Interviewer: The target is a class I SAM-dependent methyltransferase from Caballeronia.

Target sequence: MSWTAGYNNSVAYTTGFYQEQSPTYLNACLVMQRVAPPSIEKFTYCELGFGQGLTSLILAATHPQGDFYACDFNPVHVLAAASIRDEAKLSNLTLPENSFGELAQGKVELPMFDYITMHGIISWISDETRAQIVQFLKRYLKPGGVVQVSYNAMPGLAQVLPLRRSRRGYA

Starting nanobody, numbered sequentially along the chain: QVQLQESGGGLVQAGGSLRLSCAVSGITSDIQVEYWYRQAPGKQRELVAIIFRRGATLYADSAKGRFTISRDNTKNTVYLQMDNLKPEDTAVYYCNAIRGSDFYWGQGTQVTVSS

Predicted complex (target, then binder):
């Protein structure tokens, strides 16, 4: 019982909520690297492979200024998260029911995103799904947008791989 | 700027009940999510229950059917009603609040369930 408020936040990782996926955390990482981050005042955000959806549900609930999308490879996860979203009255979280392949091919209209995040999925998915993720990023990541990839399942050990989409020539 | 204080822990026999309270003070108007987690010695922390301000509750599988999270908005207090307690529920229980991108939690309250 030696805890104090604000002292340790690693619990979120063991609950399926990953703080390193938050816009504020990502922007702090970019500022530390002297890169201009997306605006936090109004933004679009997409999580790929959301599992139970806890990260997207919490982020949408705590960031009403954000327009959130979450896509998963398992349609059962999509339906379960949608039920929770509706009960929590979250109007800023869209959970497409389309297959990820359909989304990657542009068969559904999605906005361009300031943030695209994925946690713990890249190391266990097929080469086909990895190719679909690359296609999705090329189609939907805004110029200057941020990609975060985490391959660690261990709490508190996540890498942020901020990738800014290149613009026509140096922008 | 947000403070959380847990209470209601203690020693209880297996099969018994406890009600944990989490008094939330400070700048509370923008808190959107509160939850309880627990940590037993030598184990990682685990989520127990979550409540969203505008509705919805979620429970860990180990808590479903036995635990109930609730909030009293007039008292700014979050509760965890724990019924049919088992020795495996022995842990320090922490209340947490999320305000935008800020996370707050208290000092925890010990729950010990004896067989």
């Amino acid at each position: 019982m030696s805890w104090t408020a604000g002292y340790n936040n690693s619990v979120a990782y063991t609950t399926g909520f990953y703080q390193e996926q938050s816009p504020t955390y990502l922007n702090a990482c970019l500022v530390m690297q002297r890169v201009a981050p997306p605006s936090i005042e109004k933004f679009t955000y997409c999580e790929l492979g959301f599992g139970q959806g806890l990260t997207s549900l919490i982020l949408a609930a705590t960031h009403p200024q954000g327009d959130f999308y979450a896509c998963d490879f398992n349609p059962v996860h999509v339906l379960a998260a949608a039920s929770i979203r509706d009960e929590a009255k979250l109007s800023n979280l869209t959970l497409p029911e389309n297959s990820f392949g359909e989304l990657a091919q542009g068969k559904v209209e999605l906005p361009m995103f300031d943030y695209i995040t994925m946690h713990g999925i890249i190391s266990w998915i097929s080469d086909e799904t990895r190719a679909q993720i690359v296609q999705f990023l090329k189609r939907y990541l805004k110029p200057g947008g941020v990609v975060q990839v985490s391959y660690n399942a261990m709490p508190g050990l996540a890498q942020v791989l901020p990738l800014r989409r290149s613009r026509r020539g140096y922008a | 700027q947000v403070q959380l204080q847990e209470s209601g822990g203690g020693l209880v026999q297996a099969g018994g009940s406890l009600r944990l309270s989490c008094a939330v003070s400070g700048i509370t108007s923008d808190i959107q999510v509160e939850y309880w987690y627990r940590q037993a010695p030598g184990k990682q922390r685990e989520l127990v229950a979550i409540i969203f301000r505008r509705g919805a509750t979620l429970y860990a599988d180990s808590a479903k059917g036995r635990f109930t999270i609730s909030r009293d908005n007039t008292k700014n207090t979050v509760y965890l009603q724990m019924d049919n307690l088992k020795p495996e529920d022995t842990a320090v229980y922490y209340c947490n609040a999320i305000r935008g991108s800020d996370f707050y939690w208290g000092q925890g309250t010990q729950v010990t369930v004896s067989s």

Designer: All the structures and binding effects here come from computation, not measurement.

Interviewer: What happens when the binder takes Q32D in CDR1 and L58W in CDR2?

Designer: Predicted affinity is higher, and this becomes the working design. D32 rests against target A61 and T62, as the glutamine did. W58 keeps the leucine's contact with target I84, reaches L54 and hydrogen bonds to Q52. Binder V33 and F52 gain contacts with target I58 and I84 respectively, while binder R54 gives up target K89, including a backbone hydrogen bond, for A88. The broad tryptophan ring may explain the gain, but neither mutation is tested alone.

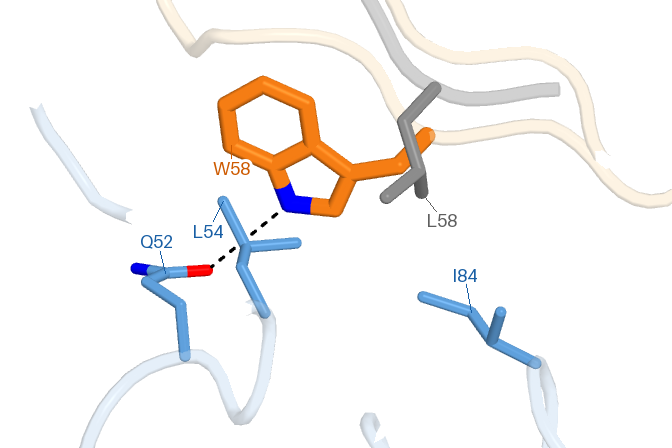
L58W beside target Q52, L54 and I84, with the old side chain gray, the new one orange and target residues blue. The close-ups each come from a single predicted structure, whose polar contacts are dashed; the text follows the consensus of the predictions, so the two can differ.

Interviewer: How about D32L, R54G, W58F and G100A, spread across all three CDRs?

Designer: Predicted binding is far weaker. The variant cannot be placed reliably on the target, so its contacts are unknown. In the working design, D32 meets target A61 and T62, R54 meets A88, and G100 grazes T62 and H63. Phenylalanine cannot make W58's hydrogen bond to target Q52, though that is only one possible cause.

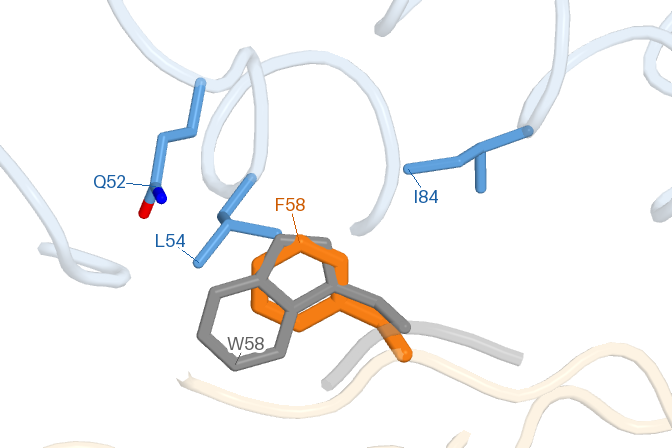
W58F with target Q52, L54 and I84.

Interviewer: And S29D, in CDR1?

Designer: It is expected to reduce affinity. Neither serine nor aspartate touches the target consistently. Binder V33 loses its contact with target I58, so the effect may be indirect.

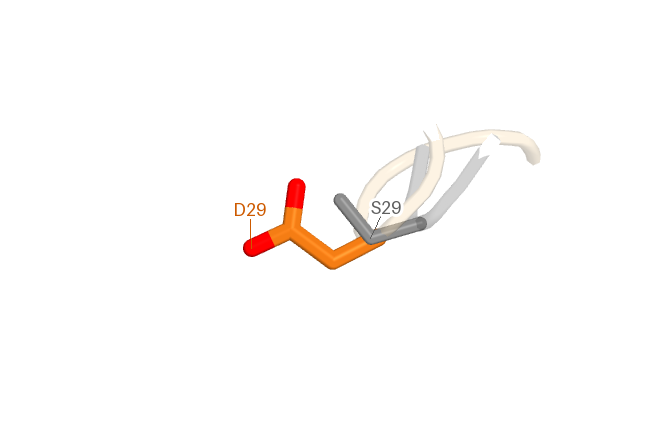
S29D, with no target residue close enough to be drawn.

Interviewer: What does F103H do in CDR3?

Designer: Predicted affinity is lower. Histidine lies against target F17 and Q19, like the phenylalanine, and even adds a hydrogen bond to Q19. Elsewhere, binder R54 moves from target A88 to K89. The new bond apparently does not compensate for putting a smaller, more polar ring beside target F17.

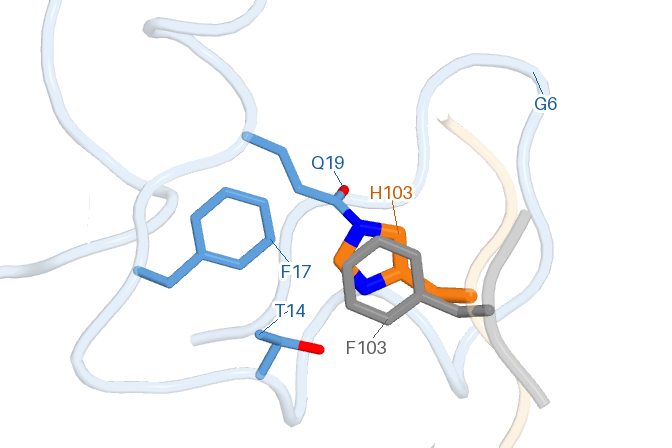
F103H with target G6, T14, F17 and Q19.

Interviewer: Suppose F103L comes with I50L, G55K and A56Q in CDR2.

Designer: That is predicted to be very harmful, and no dependable binding arrangement emerges. In the working design, I50 touches target L54, G55 just reaches E87, and A56 sits against E87 and A88. Longer side chains at 55 and 56 might crowd that helix, and L103 offers target F17 no aromatic ring. These effects cannot be separated here.

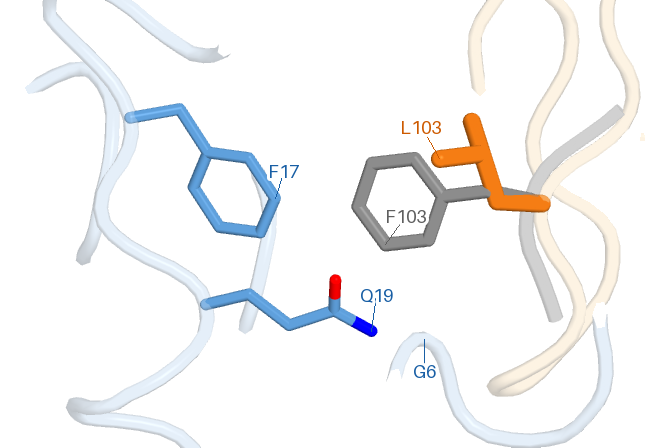
F103L laid onto the working design's pose, with target G6, F17 and Q19.

Interviewer: What about D32N and V33T in CDR1, together with G55V and F103I?

Designer: Predicted affinity is much lower, with the binder's placement uncertain. The mutations alter residues facing target A61 and T62, I58, E87, and F17 and Q19, respectively. Threonine would put a hydroxyl beside nonpolar I58, and position 103 again loses its ring, but no single mutation can be blamed.

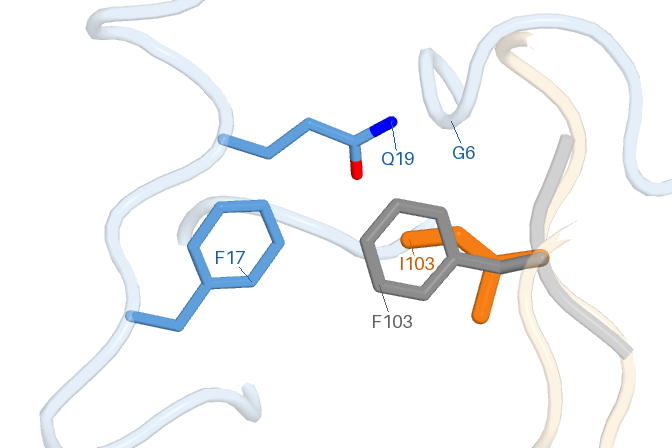
F103I laid onto the working design's pose, with target G6, F17 and Q19.

Interviewer: How does D32L fare on its own?

Designer: It is expected to reduce affinity sharply, so it could have been enough to spoil the earlier combination containing it. The aspartate contacts target A61 and T62, while the leucine variant has no trustworthy modelled interface. Since glutamine also fitted there, the position may need a polar side chain.

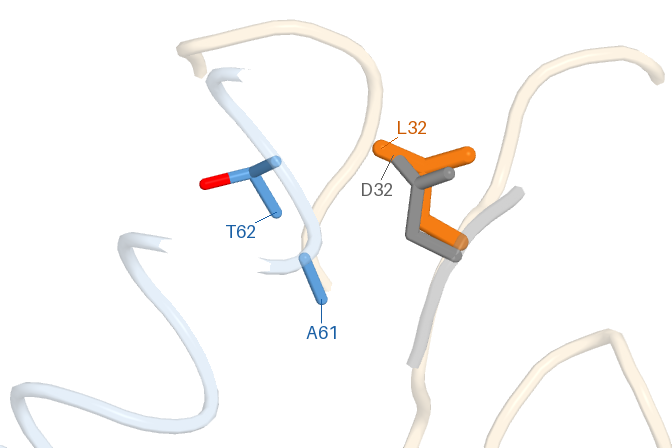
D32L with target A61 and T62.

Interviewer: And R53K with R54K, in CDR2?

Designer: Predicted binding is weaker, although both positive charges remain. Position 53 has no lasting target contact with either residue. K54 touches target A88 as the arginine did, and the arginine's close approach to the like charge of target K89 is gone. Binder V33 loses target I58, but the contacts at the mutated positions don't explain the decline.

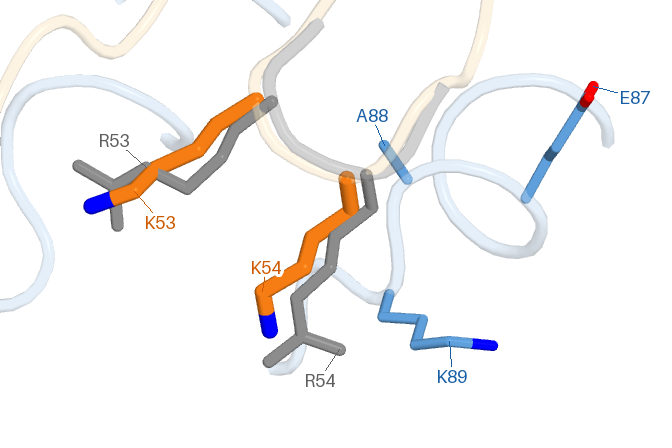
R54K and R53K with target E87, A88 and K89.

Interviewer: What is the effect of F103N?

Designer: Predicted affinity is far lower, and the model cannot settle on how the variant sits. This time the change at 103 stands alone. A small polar amide probably cannot replace the ring's broad contact with target F17 and Q19.

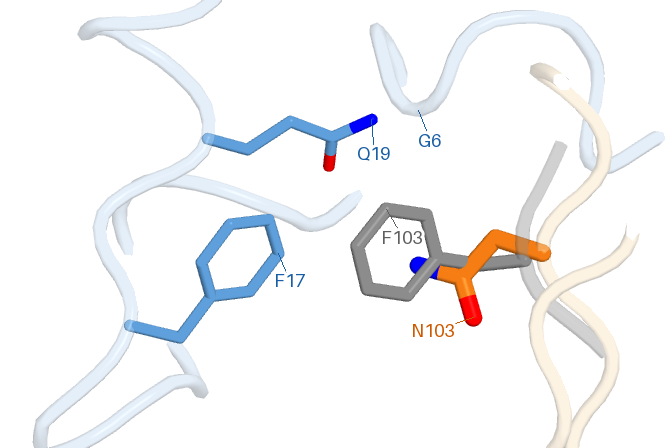
F103N laid onto the working design's pose, with target G6, F17 and Q19.

Interviewer: What comes of D30N in CDR1, along with R54N, W58L and G100R?

Designer: Together they are predicted to be very harmful, leaving no reliable interface to inspect. D30 has no regular target partner, and R54 touches target A88. Returning to leucine at 58 removes the ring that spans target Q52, L54 and I84, while arginine at 100 may be too bulky beside target T62 and H63. Either could contribute.

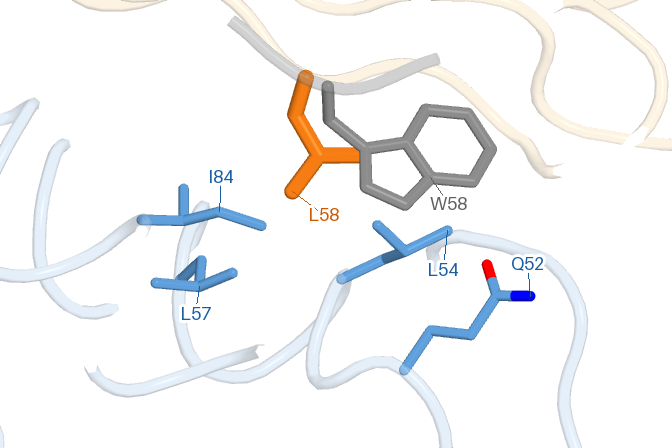
W58L with target Q52, L54, L57 and I84.

Interviewer: How about F52M, in CDR2?

Designer: Predicted binding is much weaker. F52 lies in a nonpolar patch formed by target L57, I58, A61, I84 and A88, all in helices. With methionine, the binder's position becomes uncertain. Being hydrophobic is apparently not enough, and the patch may need the breadth and rigidity of a ring.

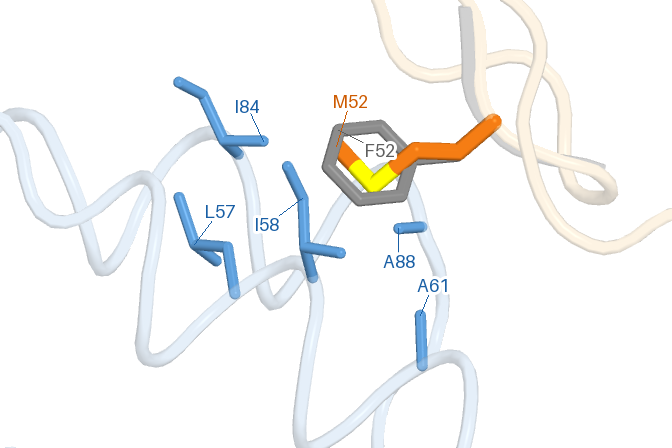
F52M laid onto the working design's pose, with target L57, I58, A61, I84 and A88.

Interviewer: And F103S?

Designer: That is expected to reduce affinity greatly, again without a dependable placement. Serine is presumably too short and polar to cover target F17 and Q19 as phenylalanine does, which fits the asparagine result and the milder loss with histidine.

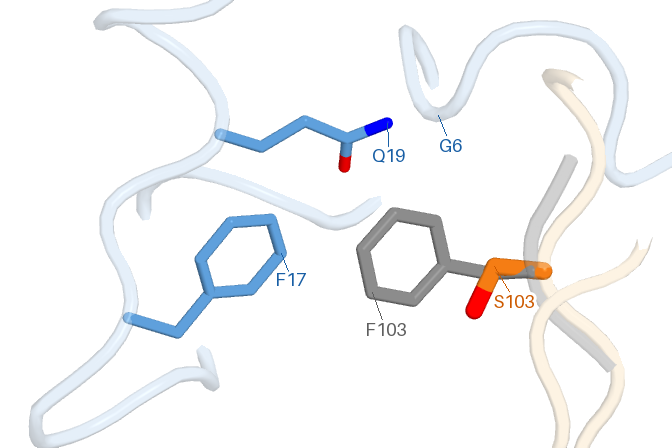
F103S laid onto the working design's pose, with target G6, F17 and Q19.

Interviewer: What does Y35I do in CDR1?

Designer: It is predicted to be helpful and joins the working design. The tyrosine had no consistent target contact, and isoleucine only brushes target I58. However, the binder shifts on the target, and its framework residue L47 now reaches target G16. The smaller side chain may help by letting the surrounding surfaces fit together better.

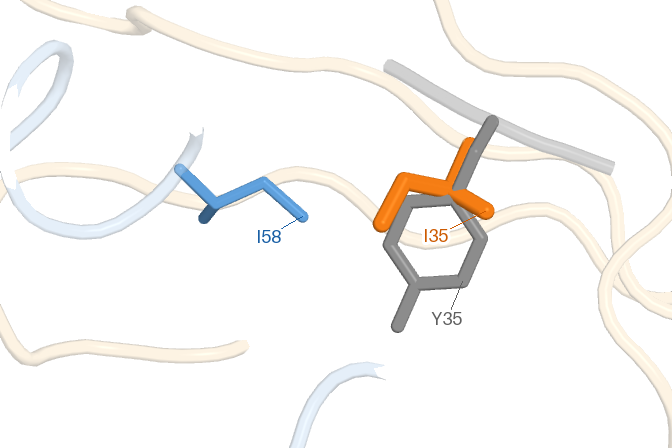
Y35I with target I58.

Interviewer: What about combining D30N, F52W, R54K and F103Y?

Designer: Predicted affinity is higher, and all four are carried forward. W52 keeps the contacts with target L57, I58, I84 and A88, loses A61, and adds a hydrogen bond to the backbone of L57. K54 touches target K89, where the arginine touched A88. Y103 keeps a ring against target F17 and Q19. Position 30 still has no steady partner, and binder D32 loses target A61. Tryptophan is a plausible contributor because it combines a broad nonpolar face with a hydrogen bond donor, but no variant isolates it.

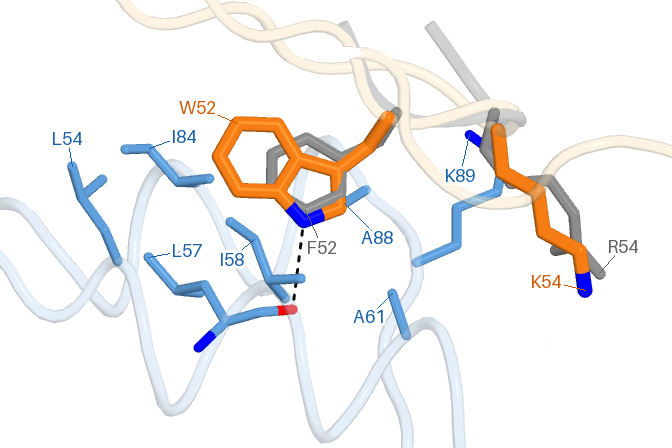
F52W and R54K with target L54, L57, I58, A61, I84, A88 and K89.

Interviewer: And S101A, in CDR3?

Designer: It is predicted to be harmless, with affinity about the same, so the working design keeps serine. Alanine still touches target T24 but loses the serine's hydrogen bonds to T24 and H63. Those bonds seem to add little, perhaps because water can satisfy the same groups.

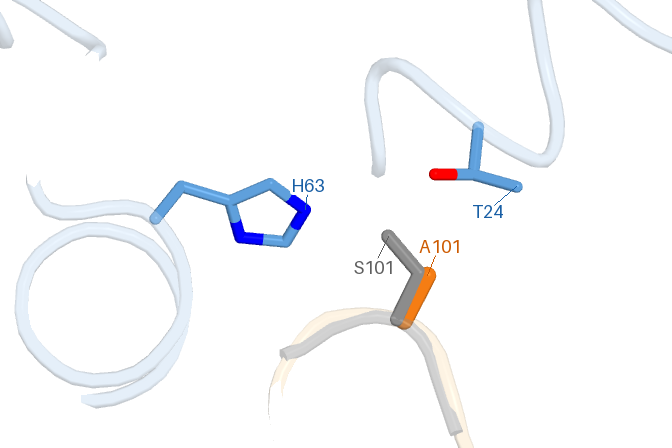
S101A with target T24 and H63.

Interviewer: Which design is best overall?

Designer: The one carrying D30N, Q32D, Y35I, F52W, R54K, L58W and F103Y. Its predicted binding is far stronger than the starting nanobody's, and its interface is modelled with confidence.

Final sequence: QVQLQESGGGLVQAGGSLRLSCAVSGITSNIDVEIWYRQAPGKQRELVAIIWRKGATWYADSAKGRFTISRDNTKNTVYLQMDNLKPEDTAVYYCNAIRGSDYYWGQGTQVTVSS

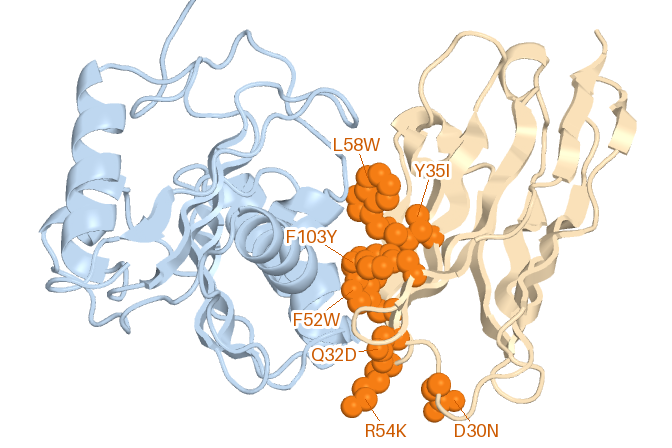
The whole final complex, with the target pale blue, the binder pale orange and side chains that differ from the start as orange spheres.

Interviewer: So what does this target want from a binder?

Designer: The predictions favor aromatic side chains at binder positions 52, 58 and 103. W52 covers the nonpolar patch around target L57, I58, I84 and A88. W58 ends up against target T15 and L54, without its earlier hydrogen bond to Q52. Phenylalanine or tyrosine at 103 suits target F17 and Q19. Around these rings, binder V33, L47, I50, A56 and I98 supply nonpolar contacts, though their individual importance is untested. Aspartate fits at 32, isoleucine is preferred to tyrosine at 35, and either serine or alanine serves at 101.

The predictions argue against methionine at 52, histidine or small polar residues at 103, leucine at 32 and aspartate at 29. Larger residues at 55, 56 and 100 also deserve caution, although they appear only in combinations with other suspect mutations.